Client: The target is an HTH cro/C1-type domain-containing protein: MIRSIRKRKNITIAEICKETGLSQGFMSQVETNKTSPSINTLEHIAQTLQVPLSYLLLQQEERMQVIRKEERELTSSGPDQLKVSHLGHTSNMRMMLVEVPPGASTGEVPMAHKGEEVHLVVKGTIYAEQGEDQFELHEGDSFSWNASVPHRVKNIGEDTAVVLISVYKEK

The starting minibinder is: SELERYLYILEYADLSPEERKEVVRKIRALLRELLTPEEYELMKRVVAAAEAIYGPEILADVFEHIYEEWKARNQ

Folding the sequences together gives this model.
């Protein structure tokens, strides 16, 4: 990360070493992850690069990820079944947009898995059930549940329903 | 049981993508022997929906749920 930021900003190793007081050998080892500098050293590097120290501390998987609408991963449970657009994830969270054709469902019987979910009905009308809780939900309605309790969703309308799902699952 | 062993492996072992596919295949085969044909077809549809929504890593949870429901019905 440090090397790519430095090169993008047209900062030479010599310049960053001058500003930080670090040797070029040490700076090279830092840029190649062969050594771990102190927090104070990282702060001087961050100041020279004109980025927040917290940005330098991000792990690769924690960096901002962009998924353009046309680049979304698409999955399907079958030809006339659920179509899923995957909107993104972090280590513990995922978000999906699910198209549910008329009469389609997550299954004929409730199912359980780990996680907590919040759902928004973007379009159409769905039926959601978990235990004794049963609701007809319309465009703009939202609901949440602990997914470890058996649950089920079905499109009870005449048009394709669209549901936005956010999932939290601790690793 | 053999099914319980594979469920544990799927949940806790550090599997490559190819190893995961093989473990899933074995679990499906064992569930096919355990479930009635009707139950197995229902299972396949529920599993397909869950995998489409959540990705393949959800399958450990889903298969465990299916097995626990089967045990509850057959005690």
């Amino acid at each position: 990360m440090i090397r790519s930021i430095r090169k993008r900003k047209n900062i030479t190793i010599a310049e960053i070493c001058k500003e930080t007081g670090l040797s070029q050998g040490f700076m090279s080892q830092v840029e190649t992850n062969k050594t771990s500098p102190s927090i104070n050293t990282l702060e001087h590097i961050a100041q020279t690069l004109q980025v927040p120290l917290s940005y330098l501390l991000l792990q690769q998987e924690e960096r901002m990820q962009v998924i353009r609408k046309e680049e979304r991963e698409l999955t399907s449970s079958g030809p006339d079944q659920l179509k899923v657009s995957h909107l993104g994830h972090t280590s513990n969270m995922r978000m999906m947009l699910v198209e549910v054709p008329p009469g389609a469902s997550t299954g004929e019987v409730p199912m359980a898995h780990k996680g907590e979910e919040v759902h928004l009905v973007v379009k159409g009308t769905i039926y959601a059930e978990q235990g004794e809780d049963q609701f007809e939900l319309h465009e703009g309605d939202s609901f949440s549940w602990n997914a470890s309790v058996p649950h089920r969703v079905k499109n009870i309308g005449e048009d394709t329903a669209v549901v936005l799902i956010s999932v939290y699952k601790e690793k | 049981s053999e099914l319980e062993r594979y469920l544990y492996i799927l949940e806790y072992a550090d599997l490559s993508p190819e190893e995961r596919k093989e473990v899933v295949r074995k679990i499906r085969a064992l569930l096919r022997e355990l479930l009635t044909p009707e139950e197995y077809e229902l299972m396949k549809r529920v599993v397909a929906a869950a995998e489409a929504i959540y990705g393949p890593e959800i399958l450990a949870d889903v298969f465990e749920h299916i097995y626990e429901e089967w045990k509850a019905r057959n005690q």

Consultant: All the structures and binding effects we discuss are computed, not measured.

Client: The first step is Y54D/D61N. Binder Y54 sits against target M96, H113, E117 and V167, while binder D61 contacts target H113, K114 and K169. I only have budget for variants that improve binding. Does this qualify?

Consultant: It doesn't; predicted binding falls steeply, and the starting design remains our reference. No reliable bound arrangement emerges. Losing the ring's packing and hydrogen bonds could be responsible, as could losing the aspartate's salt bridge.

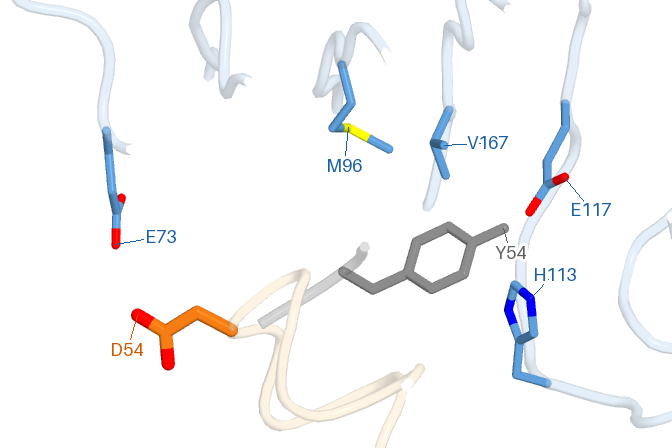
Y54D overlaid on the earlier pose near target M96, H113, E117 and V167, with the old side chain gray, the new one orange and target residues blue. Here and below, any dashes link polar atoms that lie close in one sampled model; the text follows the consensus of the predictions, so the two can differ.

Client: Binder A48, on helix 3, only grazes target S77. Would A48Y outcompete the reference?

Consultant: Yes, the predictions suggest it would, so it becomes the reference. The tyrosine also just brushes S77, leaving the gain unexplained by contacts.

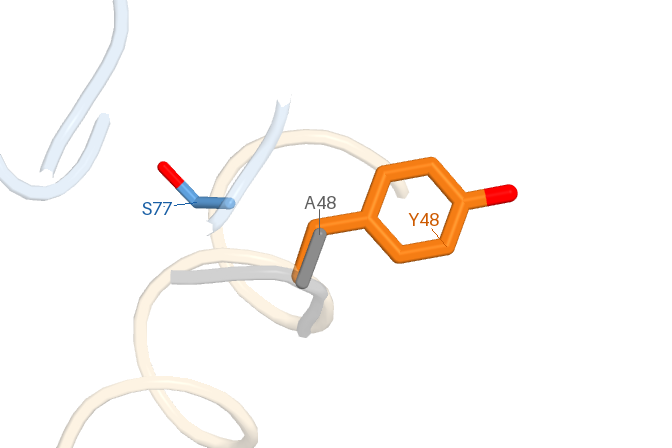
A48Y beside target S77.

Client: Binder V62, on helix 4, lightly touches target A112 and H113. How does V62I look for binding?

Consultant: Very poor; modelled binding deteriorates sharply. Isoleucine presses on target H113, and binder H65 loses contact with target P150. The extra bulk may nudge the helix out of place.

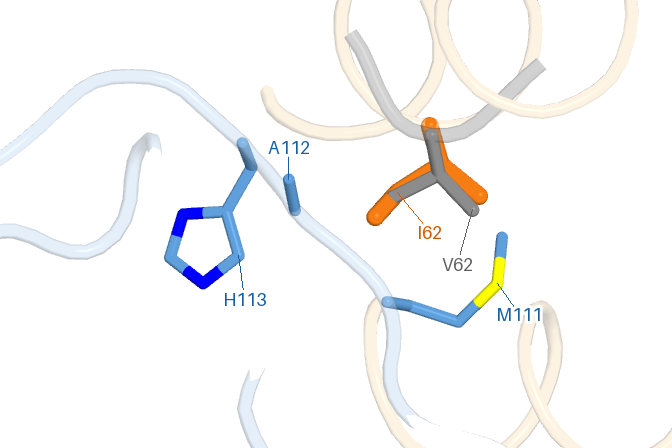
V62I with target M111, A112 and H113.

Client: A49Q/V62I pairs that change with one at binder A49, which rests on target T106. Is the effect on affinity positive, negative, or null?

Consultant: Strongly negative, as predicted here, with no dependable placement of the binder. V62I is already damaging alone, so this pair can't reveal the glutamine's part.

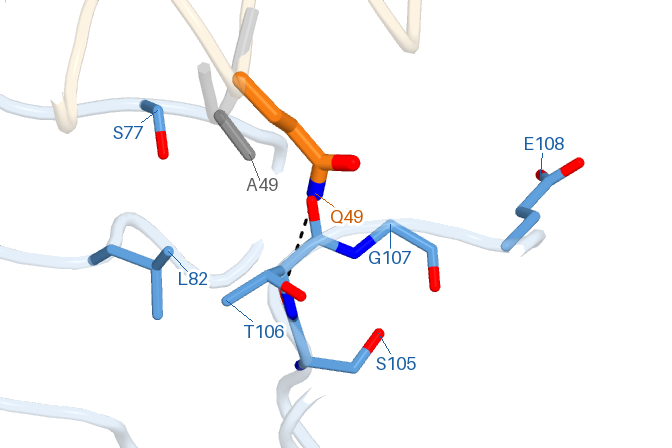
A49Q near target S77, L82 and T106.

Client: Binder A50 lies against target M111, and binder D61 forms a salt bridge with target K169. What's the binding outcome of A50M/D61R?

Consultant: A large predicted reduction. The new contacts are uncertain, but arginine may be repelled by target K114 and K169, and methionine may crowd the space alanine fits.

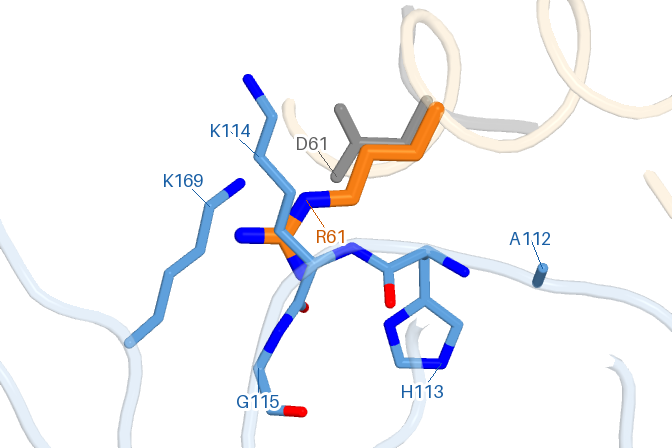
D61R overlaid on the earlier pose near target H113, K114 and K169.

Client: Should A49Q alone, replacing the alanine against target T106, be avoided?

Consultant: Yes, expected binding drops heavily, and no convincing complex forms in the prediction. This isolates the glutamine, which is probably too long for a spot where the helix lies close to the target.

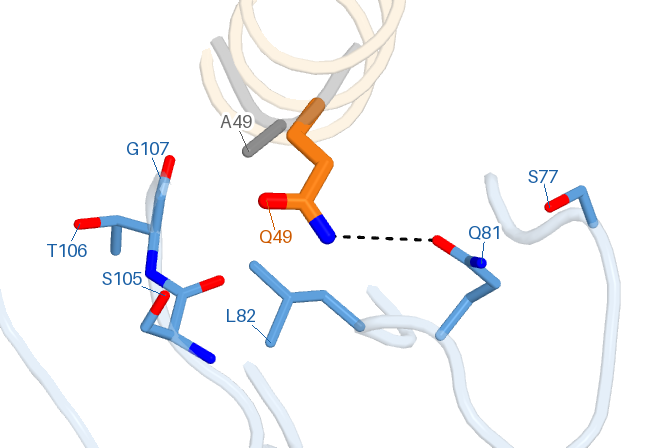
A49Q among target S77, Q81, L82 and T106.

Client: Binder V46 leans on target V109 and M111. Does V46N earn a place in my budget?

Consultant: It doesn't; predicted binding is about flat, so the reference still carries only A48Y. Asparagine touches target G107 and M111 and hydrogen-bonds to the V109 backbone, while binder V62 and I66 gain contact with M111. These gains may just offset the cost of taking an amide out of water.

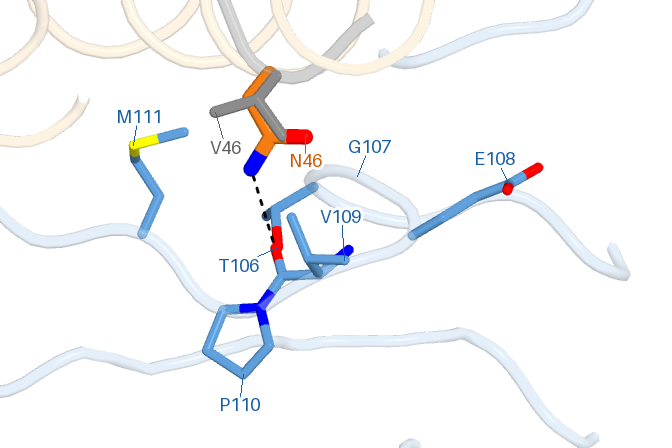
V46N with target G107, V109 and M111.

Client: Binder E11, on helix 1, has a salt bridge to target K114. Binder A52 nestles against target S76 and S77, its backbone hydrogen-bonding to T75 and H86. Would E11P/A52S outcompete the reference?

Consultant: No, it is predicted to lose badly, and its position on the target is unresolved. Proline removes the charge and may disrupt helix 1, though the serine could contribute too.

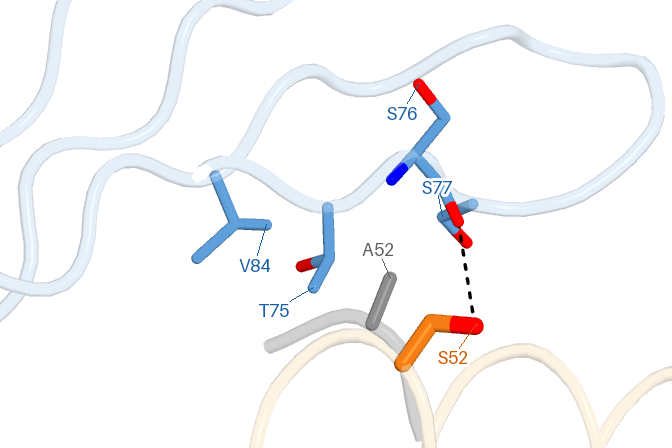
A52S near target T75, S76, S77 and V84.

Client: Besides pairing with target K169, binder D61 touches target H113 and hydrogen-bonds to the K114 backbone. How does D61A look?

Consultant: Very poor; computed binding deteriorates greatly, with no trustworthy pose. Alanine adds no bulk, so the likely cause is the missing carboxylate, which suits both a backbone amide and nearby lysines.

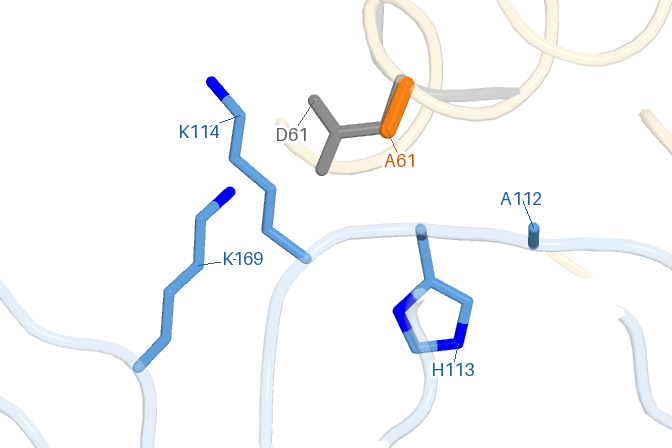
D61A overlaid on the earlier pose beside target H113, K114 and K169.

Client: Binder E11 pairs with target K114, and binder L42, on helix 3, rests against target E108. Is the effect of E11Q/L42A positive, negative, or null?

Consultant: Positive for predicted affinity, so both changes join A48Y in the reference. Glutamine only skims target K114, and alanine skims E108 and V109. Meanwhile, binder D61 gains a salt bridge to K114, and binder Y48 settles onto target S77. Removing a competing charge may free the lysine, or trimming leucine may let the helix seat better; neither change is tested alone.

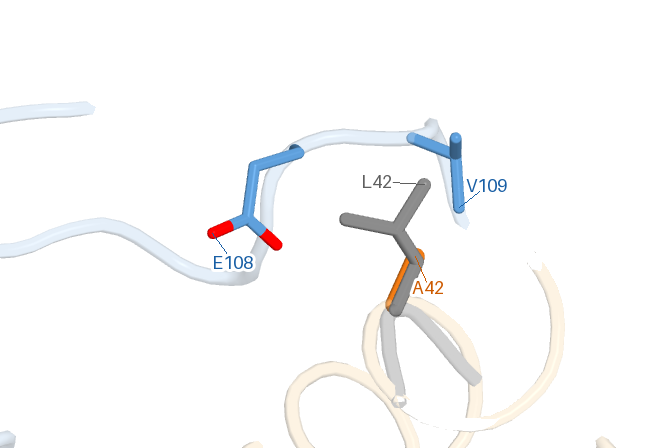
L42A beside target E108 and V109.

Client: Binder Y48 and A52 both lie against target S77, with A52 also meeting T75, S76 and H86. What's the binding outcome of Y48H/A52Y?

Consultant: A severe reduction in the prediction, without a credible bound structure. A tyrosine at 52 probably can't fit where the backbone approaches so closely, although the histidine may also cost something.

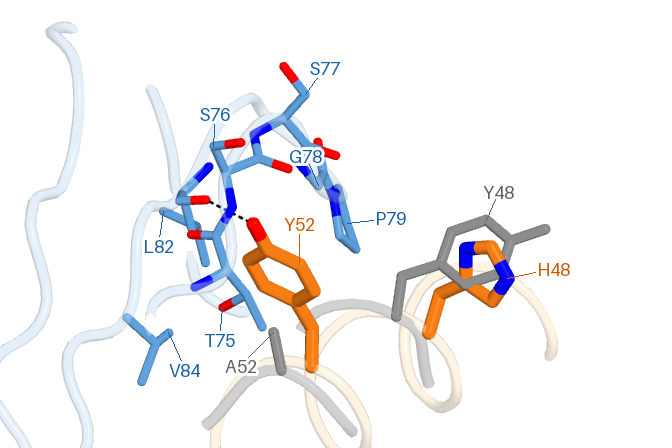
A52Y and Y48H near target T75, S76, S77 and V84.

Client: Binder Y48 touches target S77, and binder Y54 hydrogen-bonds to target E117 while lying against H113 and V167. Should Y48F/Y54F be avoided?

Consultant: Yes, modelled binding drops. Both rings keep their packing, but the hydrogen bond to E117 disappears, as does binder D61's salt bridge to target K114. That suggests the Y54 hydroxyl matters, though both hydroxyls go together here.

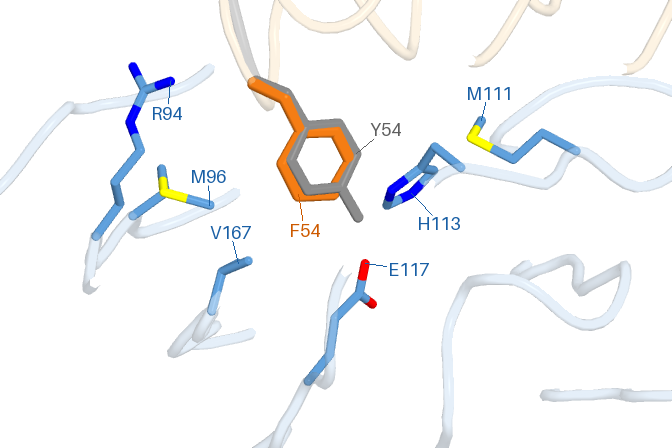
Y54F with target R94, H113, E117 and V167.

Client: A52S alone replaces the alanine against target S76 and S77. Does it qualify for my budget?

Consultant: It doesn't; predicted binding goes down. Serine keeps the backbone bonds to target T75 and H86 and adds hydrogen bonds to the S76 and S77 backbone. Those may not repay the cost of burying a hydroxyl in a tight space.

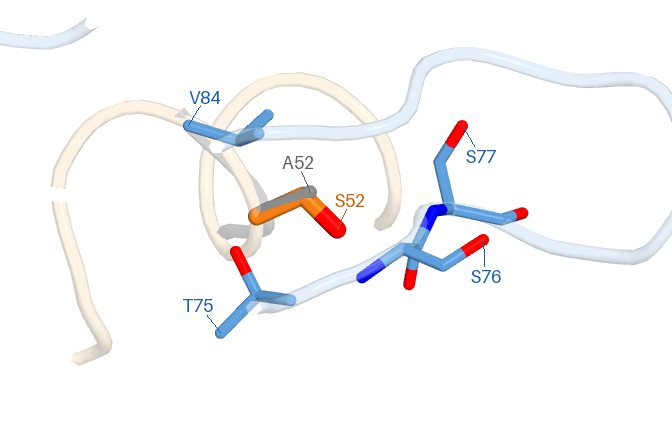
A52S beside target T75, S76 and S77.

Client: Binder V46 contacts target V109 and M111, and binder Y48 contacts target S77. Would V46D/Y48A outcompete the reference?

Consultant: No, it is expected to lose by a wide margin. Aspartate touches target G107 and M111 and bonds to the E108 backbone, while alanine hardly reaches S77. Binder R45 and A50 lose packing, and D61 loses its bridge to target K114. Plausibly, a negative charge near E108 compounds the loss of the helpful tyrosine.

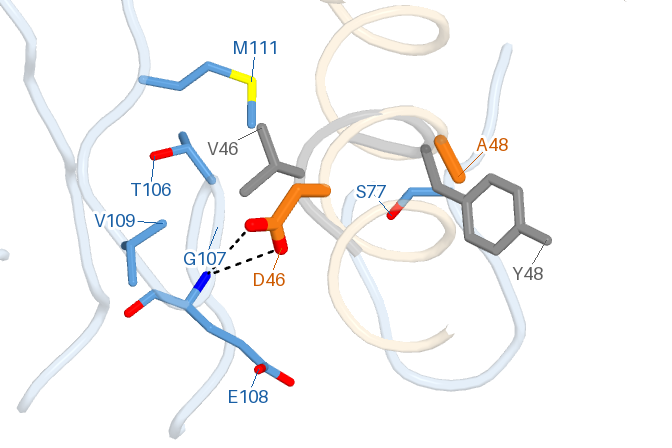
V46D and Y48A with target S77, E108, V109 and M111.

Client: In the reference, binder D61 bridges to both target K114 and K169. How does D61F look?

Consultant: Very poor; predicted binding deteriorates drastically, and the binder can't be placed with confidence. A bulky, uncharged ring presumably has no way to replace those polar interactions.

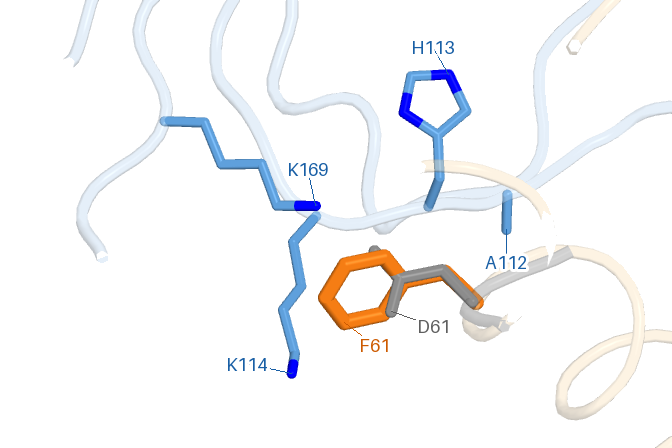
D61F overlaid on the earlier pose near target H113, K114 and K169.

Client: R45N/D61S changes that same aspartate along with binder R45, which forms a salt bridge with target E108. Is the effect positive, negative, or null?

Consultant: Strongly negative for computed affinity. Asparagine hydrogen-bonds to target E108 and serine to the K114 backbone, but both positions lose their salt bridges, and binder H65 comes away from target M111. Neutral hydrogen bonds seem a poor substitute for the charge pairs.

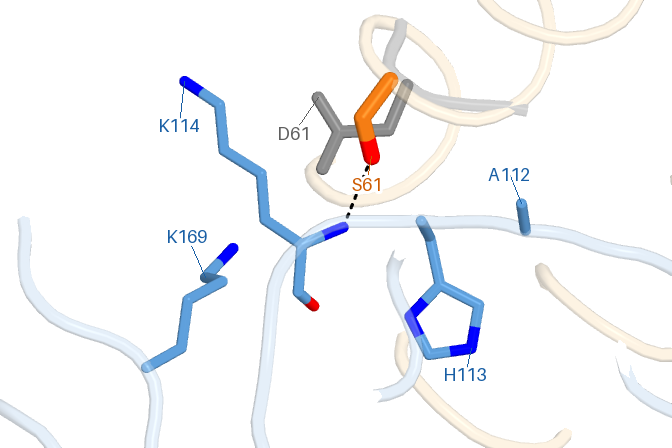
D61S with target H113, K114 and K169.

Client: Which design comes out best overall?

Consultant: The one carrying E11Q/L42A/A48Y, with a confidently modelled interface and far better predicted binding than the start: SELERYLYILQYADLSPEERKEVVRKIRALLRELLTPEEYEAMKRVVYAAEAIYGPEILADVFEHIYEEWKARNQ

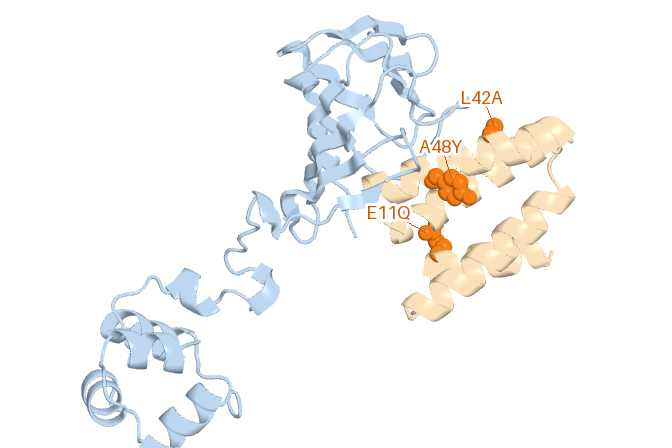
The whole final complex, with the target pale blue, the binder pale orange and the side chains changed by E11Q/L42A/A48Y as orange spheres.

Client: So what does this target want from a binder?

Consultant: The predictions favor an interface carried by binder helices 3 and 4. The clearest requirement is aspartate at 61, facing target K114 and K169: every variant replacing it fares far worse. They also favor alanine at 49 and 52, against target T106 and S76 to S77 respectively, tyrosine over alanine at 48, and valine over isoleucine at 62.

With evidence only from paired changes, they favor tyrosine at 54 reaching target E117, arginine at 45 facing target E108, and glutamine at 11 together with alanine at 42. Binder V46, A50 and H65 surround target M111, and position 46 tolerates neutral asparagine. The predictions argue against extra bulk at the close-fitting positions, against removing the charge at 61 and, more tentatively, against placing an acid at 46.